The target is the CRISPR type III-B/RAMP module-associated protein Cmr5 from Caldicoprobacter faecalis.

Target sequence: MYSSLESIINDVAFKIVERGVLADKGEIDNFLGVLSGDGVYAMWVYAKSKGKDEKLMNELKPVLQRIVPDKFRDGNDYESFFKEIAEDLPTLLFVKDILERILTYARYHAKAMEGSR

Starting nanobody (VHH), numbered sequentially along the chain: EVQLVESGGGLVEAGGSLRLSCVASGLTLSINAMAWFRQVPGQEREFVSHIKRSDGSTYYADSVKGRFTISRDNAKNAMYLQMNELKPDDTAVYYCAALGPAVSITTDPESYIFWGQGTQVTVSS

Backbone model:
Amino acid sequence: MYSSLESIINDVAFKIVERGVLADKGEIDNFLGVLSGDGVYAMWVYAKSKGKDEKLMNELKPVLQRIVPDKFRDGNDYESFFKEIAEDLPTLLFVKDILERILTYARYHAKAMEGSR
Amino acid sequence: EVQLVESGGGLVEAGGSLRLSCVASGLTLSINAMAWFRQVPGQEREFVSHIKRSDGSTYYADSVKGRFTISRDNAKNAMYLQMNELKPDDTAVYYCAALGPAVSITTDPESYIFWGQGTQVTVSS
Repeated sequence: MYSSLESIINDVAFKIVERGVLADKGEIDNFLGVLSGDGVYAMWVYAKSKGKDEKLMNELKPVLQRIVPDKFRDGNDYESFFKEIAEDLPTLLFVKDILERILTYARYHAKAMEGSR
Repeated sequence: EVQLVESGGGLVEAGGSLRLSCVASGLTLSINAMAWFRQVPGQEREFVSHIKRSDGSTYYADSVKGRFTISRDNAKNAMYLQMNELKPDDTAVYYCAALGPAVSITTDPESYIFWGQGTQVTVSS
């Protein structure tokens, strides 16, 4: 048995919102803006500046372990990980694409939850 | 994101030939290798062949070696499987699969994160 990448992305996006890791659409938009405009490392530093780096990375861990297992090892120093992928453009672009998709779906989930409250 | 679309399956008599195609689209720079797997209902997916993006090196399961040839066209983001001397035991759904970046080459289907929908190959006796 194997899980599709789309299934994992959807699950992580839902949990980010359900567990309150990113509180609302506005906060998700801020993270997505930093990611899209300034890159993967910048988004992690931004998360750290908001005290959310640990919670966010805990939710992202299953997707990173699935998509970049050779670079995302159990017990990773996150700073070392982001520096390592920055030296490998195919990996960096792939991780950025997946993170953008996760945040985009999380944005849709947050918007839907606002409507049901 | 990466999408894979297989084609070329069908019904063929034993001893015949088929050529399968797989076209990748989307963020194809992220593909490290492509592979063919096959599956008979009620069984796990079986490795058939893979080809590395970097040097074009190929590897085959023993059951198909000498009969099947994997090849690629990097300009078209395509991979092919030429299947010769087909046997009834080759009947299966054939899946195109791909490894992402930073994943070591392997025959383990659990390591492949990109999958097509599959194409049926049926070999009659």

All structures and binding effects described here are computational predictions, not laboratory measurements.

## Trial 1: V103Y

V103, in the binder's CDR3, rests against P69 in a loop of the target. Introduced into the starting design, V103Y gives a predicted affinity that is severely compromised. The variant cannot be placed reliably on the target, so its contacts are unknown. Valine's neighbors, A102 and S104, both hydrogen-bond to target D70, and a plausible reading is that the much larger tyrosine pushes this closely fitted stretch out of position. V103 stays.

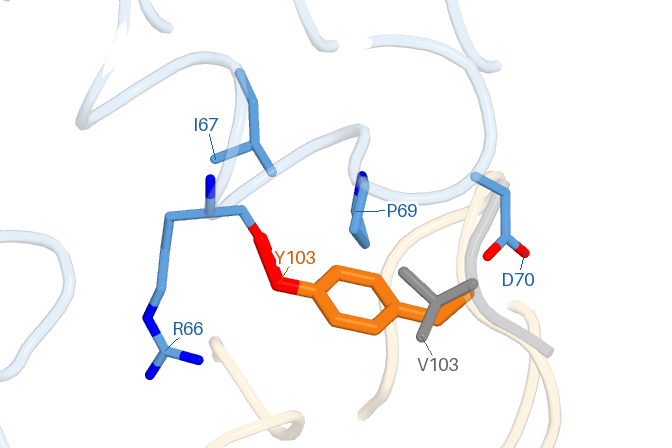
V103Y near target R66, I67, P69 and D70, with the old side chain in gray, the new one in orange and target residues in blue. Throughout, dashed lines are the polar contacts of just the one model drawn; the text goes by what most predictions agree on, which may be fewer bonds.

## Trial 2: P101L

P101 of CDR3 sits on a helical patch formed by target P90, T91 and F94. Against the current lead, still the starting design, the P101L variant loses heavily on predicted affinity. No dependable binding mode emerges. Leucine is hydrophobic enough for such a patch, but it has a different shape and lacks the ring that restricts proline's backbone, so either the fit or the loop conformation may suffer. The mutation is dropped.

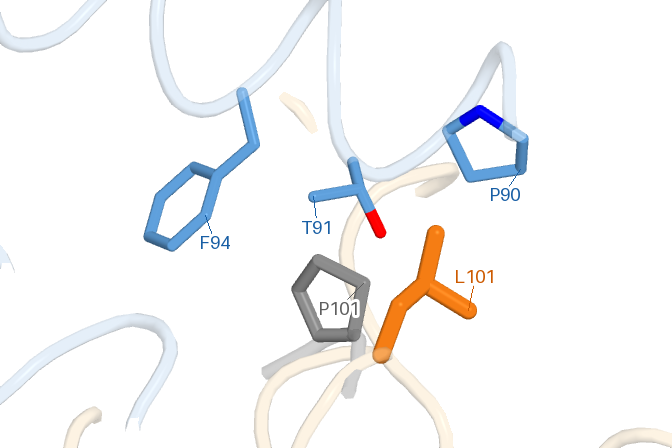
P101L, overlaid on the earlier design's pose, with target P90, T91 and F94.

## Trial 3: S30L/A102W/E110Y

S30 in CDR1 touches target F94. In CDR3, A102 lies against target V68 and K71 and shares a backbone hydrogen bond with D70, while E110 touches target Y2 and hydrogen-bonds through its backbone to R66. The computed verdict on S30L/A102W/E110Y is that it is strongly destabilizing for binding.

The position of the binder becomes uncertain, and the mutations cannot be judged separately. A102W is a reasonable suspect, since there may be little room for tryptophan where the two backbones run so close. None of the three is kept.

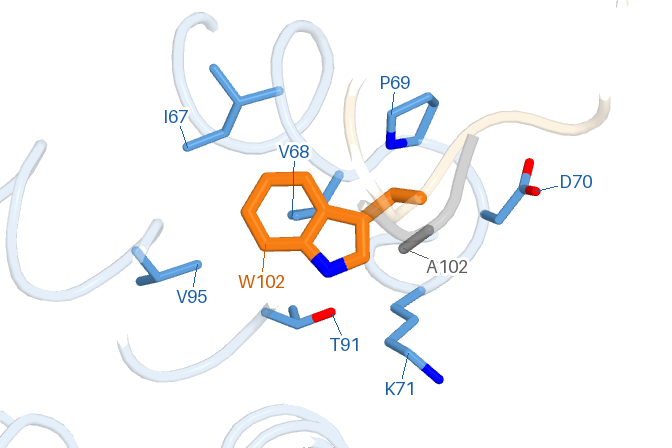
A102W, overlaid on the earlier design's pose, among target residues including V68, P69, D70 and K71.

## Trial 4: S111D

S111 in CDR3 only grazes target R66. The S111D change hurts predicted binding, and the modelled complex is too uncertain to yield contacts. An aspartate near an arginine could in principle form a salt bridge, but that requires the right geometry, and a charged group pays for any water it sheds. That cost may go unrepaid here. The starting design remains the current lead.

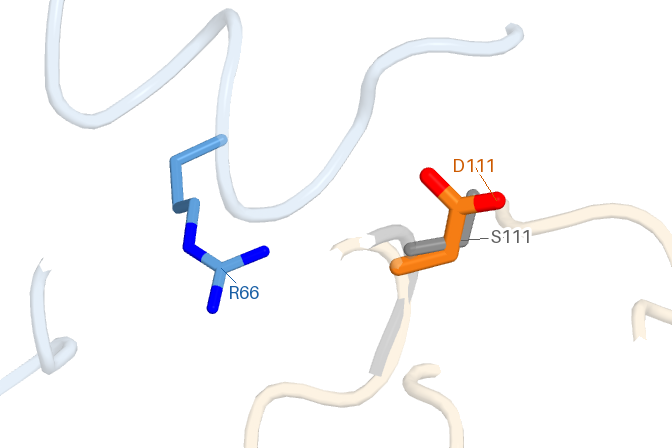
S111D beside target R66.

## Trial 5: P101A

This trial returns to the CDR3 proline that meets target P90, T91 and F94. The P101A form of the binder is predicted to grip the target far less tightly, and it settles into no trustworthy pose. With both a smaller and a larger nonpolar replacement faring badly, crowding alone is an unlikely explanation. Proline probably supplies a particular contour, a constrained backbone, or both, and it stays.

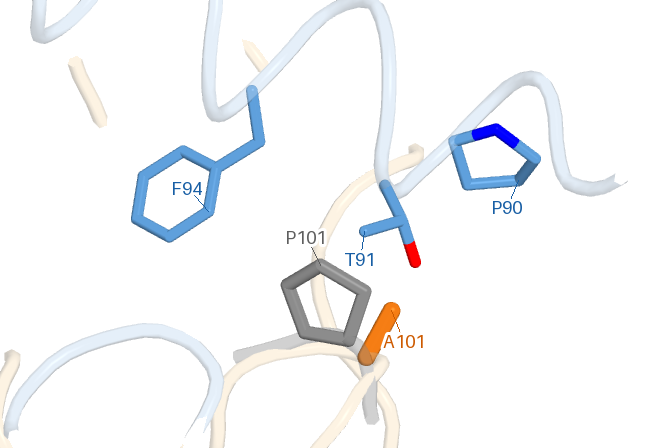
P101A, superimposed on the earlier design's pose, with target P90, T91 and F94.

## Trial 6: S30I/I113L

S30 in CDR1 and I113 in CDR3 both touch target F94, and I113 also lies against target R66 and I67. In the S30I/I113L variant, predicted recognition of the target is better.

I30 keeps the F94 contact and extends to target P90, while L113 has the same partners as the isoleucine it replaces. Elsewhere, binder L27 loses touch with F94, and the backbone of binder Y112 no longer hydrogen-bonds to R66. Exchanging a small polar residue for a hydrophobic one beside F94 and P90 is a plausible source of the gain, though a better fit of leucine at 113 could contribute too. Both mutations go into the new current lead.

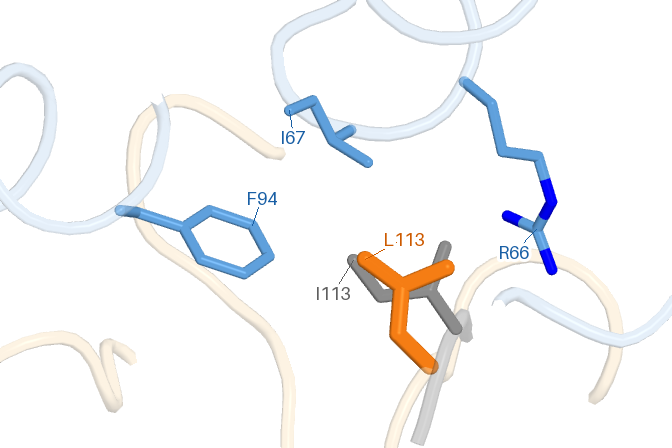
I113L with target R66, I67 and F94.

## Trial 7: P101A/Y112G/L113R

All three positions are in CDR3. P101 covers target P90, T91 and F94, Y112 brushes target R66, and L113 contacts R66, I67 and F94. Introduced into the current lead, P101A/Y112G/L113R gives a computed affinity that is greatly reduced.

There is no reliable complex to inspect. P101A was very damaging alone and may account for the whole result. Glycine could also loosen the loop, and arginine would bring a positive charge next to R66 and into hydrophobic surroundings, but neither effect is isolated. The set is discarded.

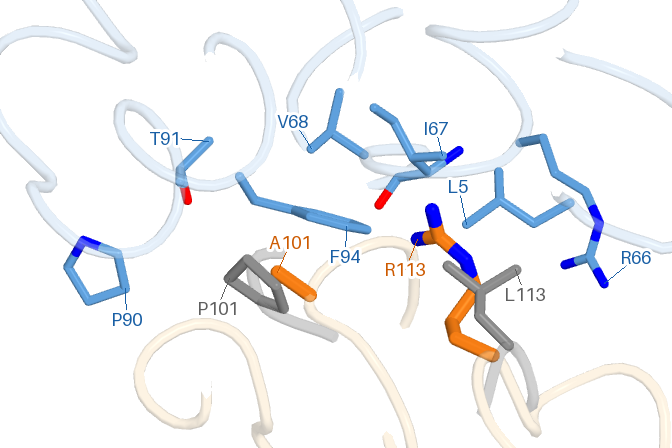
P101A and L113R, overlaid on the earlier design's pose, with target residues including R66, I67, P90, T91 and F94.

## Trial 8: A102L/E110Q

Binder A102 fits against target V68 and K71 with its backbone bonded to D70, and binder E110 contacts target Y2 and, through its backbone, R66. Against the current lead, the A102L/E110Q variant loses by a wide margin on predicted affinity.

Its placement on the target is unresolved. Glutamine preserves the shape of glutamate, whereas leucine adds considerable bulk to alanine, which points suspicion at position 102 again. Both enlargements of A102 come with a mutation at 110, however, so the case is circumstantial. Neither change is retained.

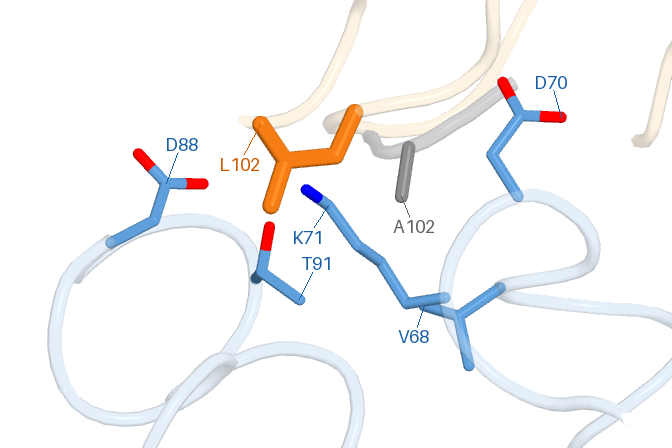
A102L with target V68, D70, K71, D88 and T91.

## Trial 9: Y112V/L113F

In CDR3, Y112 makes only marginal contact with target R66, while L113 nestles against R66, I67 and F94. The predicted verdict on Y112V/L113F is a large destabilization of binding, with no credible pose. A rigid phenyl ring may not fit a site that accepts isoleucine and leucine. Alternatively, Y112 may support the shape of CDR3 in a way that its target contacts do not reveal. The current lead is unchanged.

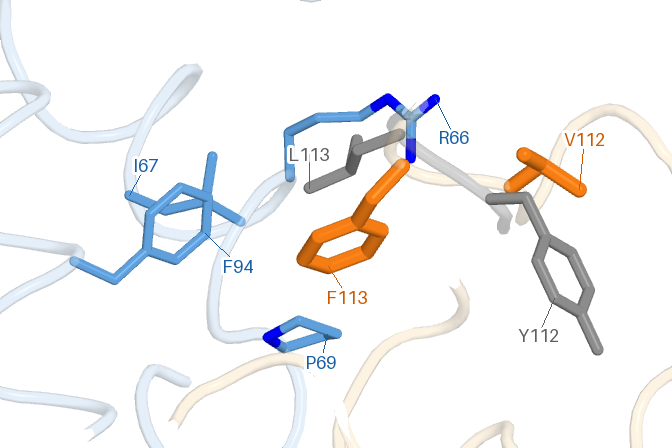
L113F and Y112V, superimposed on the earlier design's pose, with target R66, I67, P69 and F94.

## Trial 10: L29N/S111I/F114T

L29 in CDR1 just reaches target P90. In CDR3, S111 skims target R66 and F114 leans on target F94. The L29N/S111I/F114T change badly hurts predicted binding and leaves the binding mode undefined. Two hydrophobic residues become smaller and polar, which might weaken the interface or the packing of the binder's own loops. The contacts do not single out a cause, and all three mutations are set aside.

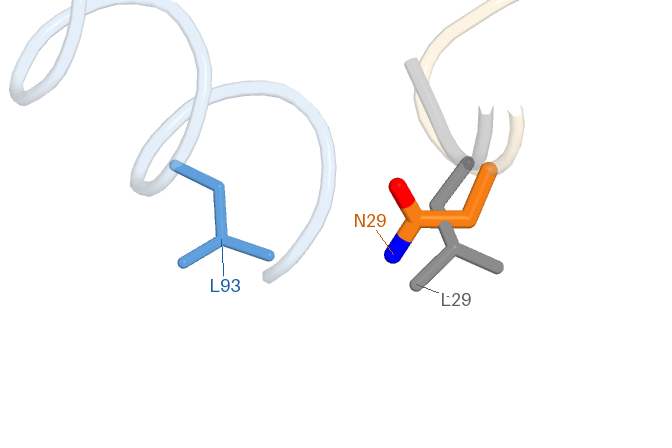
L29N, overlaid on the earlier design's pose, near target L93.

## Trial 11: E110L

E110 in CDR3 touches target Y2 and hydrogen-bonds to target R66 through its backbone. The E110L form of the binder is expected to grip the target about as tightly as the current lead does.

Leucine reproduces both interactions. The glutamate's charge therefore appears dispensable, which makes sense if the hydrogen bond needs only the main chain and the tyrosine ring accepts either side chain. This also adds some weight to the suspicion of A102 in trials 3 and 8. With no clear gain, E110L is not adopted.

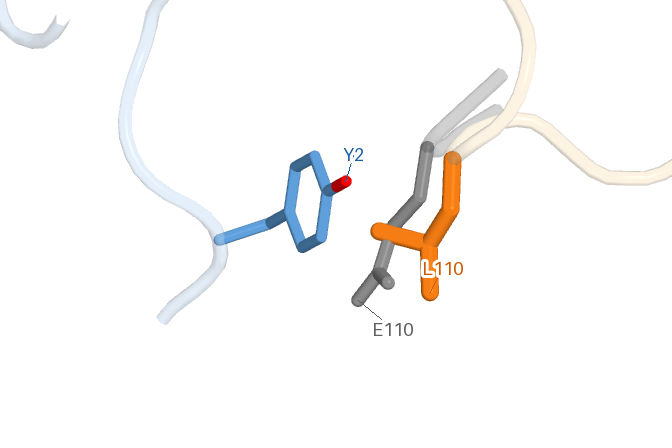
E110L beside target Y2.

## Trial 12: S111W

Binder S111 has only a glancing contact with target R66. In the S111W variant, modelled recognition of the target is improved.

W111 lies against both R66 and P69 of the target, and binder L113 picks up a contact with target L5. The broad indole ring seems able to cover surface that serine cannot reach, and aromatic rings pair well with both arginine side chains and proline rings. As a single mutation, S111W can take the credit, and it joins S30I/I113L in the current lead.

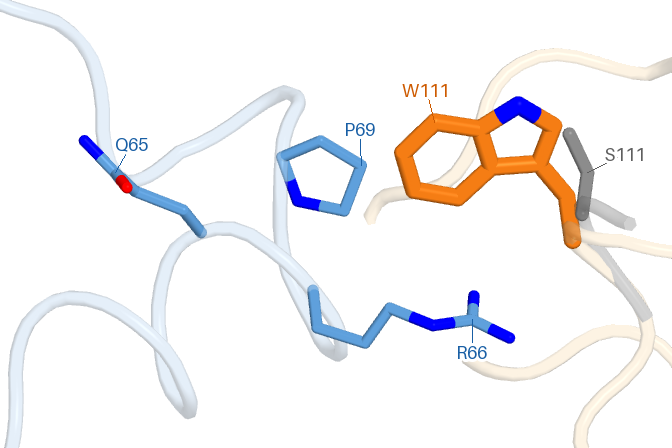
S111W with target Q65, R66 and P69.

## Trial 13: W111D

Binder W111 now spans target R66 and P69. Introduced into the current lead, W111D gives a predicted affinity that is compromised.

D111 scarcely reaches R66, forms no salt bridge with it and leaves P69 behind. The effect spreads along CDR3, as E110 loses its contact with target Y2 and L113 loses target L5. Together with trial 4, this suggests that the site rewards broad surface coverage more than a complementary charge, and that tryptophan may help seat its neighbors. W111 stays.

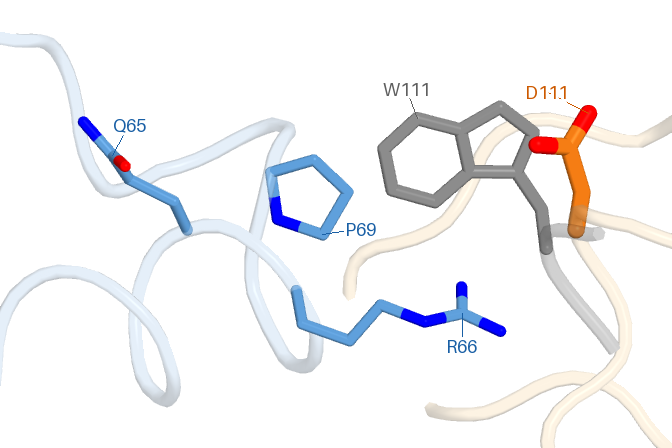
W111D with target Q65, R66 and P69.

## Trial 14: L29M/I30R/P101H

In CDR1, L29 lightly touches target P90 and L93, and I30 rests on P90 and F94. P101 of CDR3 meets the same patch at P90, T91 and F94. Against the current lead, the L29M/I30R/P101H variant loses heavily on computed affinity.

No well-defined complex is obtained. Losing P101 could be sufficient, given the single substitutions there, and a charged arginine at 30 is probably a poor partner for this nonpolar surface. Nothing separate can be said of L29M. None of the mutations is carried forward.

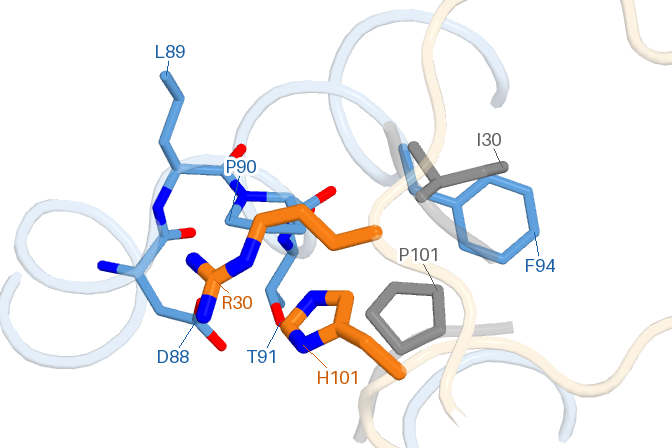
P101H and I30R, overlaid on the earlier design's pose, with target D88, L89, P90, T91 and F94.

## Trial 15: P109F/E110I/F114M

In CDR3, P109 is at the fringe of target Y2, E110 touches Y2 and bonds to target R66 through its backbone, and F114 contacts target F94. The predicted verdict on P109F/E110I/F114M is that it is stabilizing for binding.

F109 now lies against Y2, I110 keeps both of the glutamate's interactions, and the backbone of binder Y112 gains a hydrogen bond to Y2. M114 has no consistent contact with the target, and L113 also lets go of F94. Farther away, binder I30 gains a contact with target L93, and binder E1 with target R101.

A more complete enclosure of Y2 plausibly outweighs the losses at F94. The new aromatic contact makes P109F an attractive explanation, but no variant tests it alone. All three mutations enter the current lead.

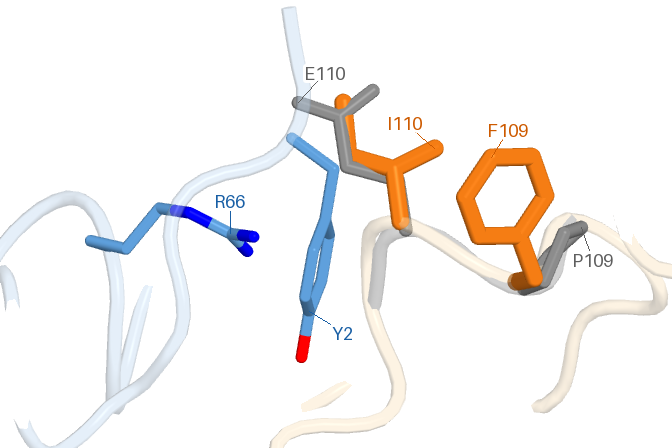
E110I and P109F with target Y2 and R66.

## Trial 16: L29H/I30D/L113I

In the current lead, CDR1 residue L29 contacts target L89, and I30 contacts target L93 and F94. L113 of CDR3 sits against target L5 and I67. The L29H/I30D/L113I change severely hurts predicted binding, and the binder's position can no longer be assigned.

Isoleucine at 113 was compatible with the starting interface, so the CDR1 mutations are the likelier cause. They place polar groups, one of them negatively charged, against leucines and a phenylalanine. The set is rejected.

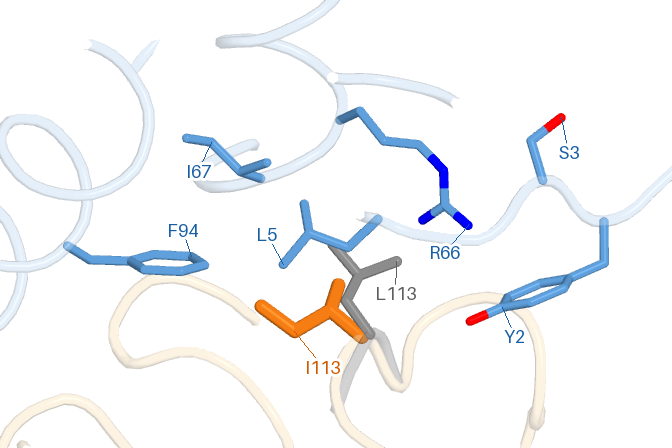
L113I, superimposed on the earlier design's pose, with target residues including L5, R66, I67 and F94.

## The final design

The best design overall is that of trial 15, which carries S30I/P109F/E110I/S111W/I113L/F114M. It is predicted to bind far better than the starting nanobody, and its interface is modelled with confidence.

Final sequence: EVQLVESGGGLVEAGGSLRLSCVASGLTLIINAMAWFRQVPGQEREFVSHIKRSDGSTYYADSVKGRFTISRDNAKNAMYLQMNELKPDDTAVYYCAALGPAVSITTDFIWYLMWGQGTQVTVSS

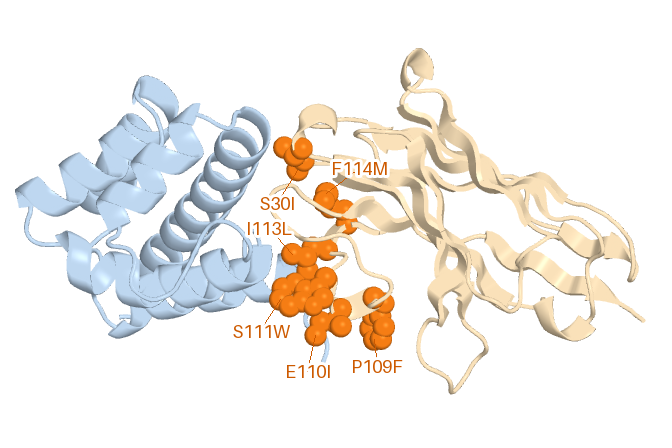
The whole final complex, with the target in pale blue, the binder in pale orange and side chains that differ from the start as orange spheres.

## What the target wants from a binder

The predictions favor preserving binder residues 101 to 104. P101 covers target P90, T91 and F94, while A102, V103 and S104 follow the target loop from V68 to K71 and hydrogen-bond to D70. Replacing P101 or putting tyrosine at 103 is very costly in the models. Bulk at 102 is also best avoided, although that evidence comes only from combined mutations.

The predicted gains come mainly with added nonpolar surface on either side of this stretch. The clearest is tryptophan at 111, across target R66 and P69, where aspartate does poorly despite the nearby positive charge. Around target Y2, the favored arrangement has phenylalanine at 109 and hydrogen bonds from the Y112 backbone and framework W115. Position 110 bonds to R66 through its backbone and accepts glutamate, leucine or isoleucine. Position 113, against target L5 and I67, suits an aliphatic residue such as leucine. Arginine and phenylalanine there appear only in poorly performing combinations, as do replacements of Y112. An aromatic ring at 114 is not required.

On the helical face formed by target L89, L93 and F94, the predictions favor hydrophobic CDR1 residues, namely L27, L29 and I30. Every combination that introduces a charge at 30 or a polar residue at 29 fares badly. The interface's salt bridge, from binder E1 to target R101, lies beside a backbone hydrogen bond from E1 to D97 and remains untested by mutation.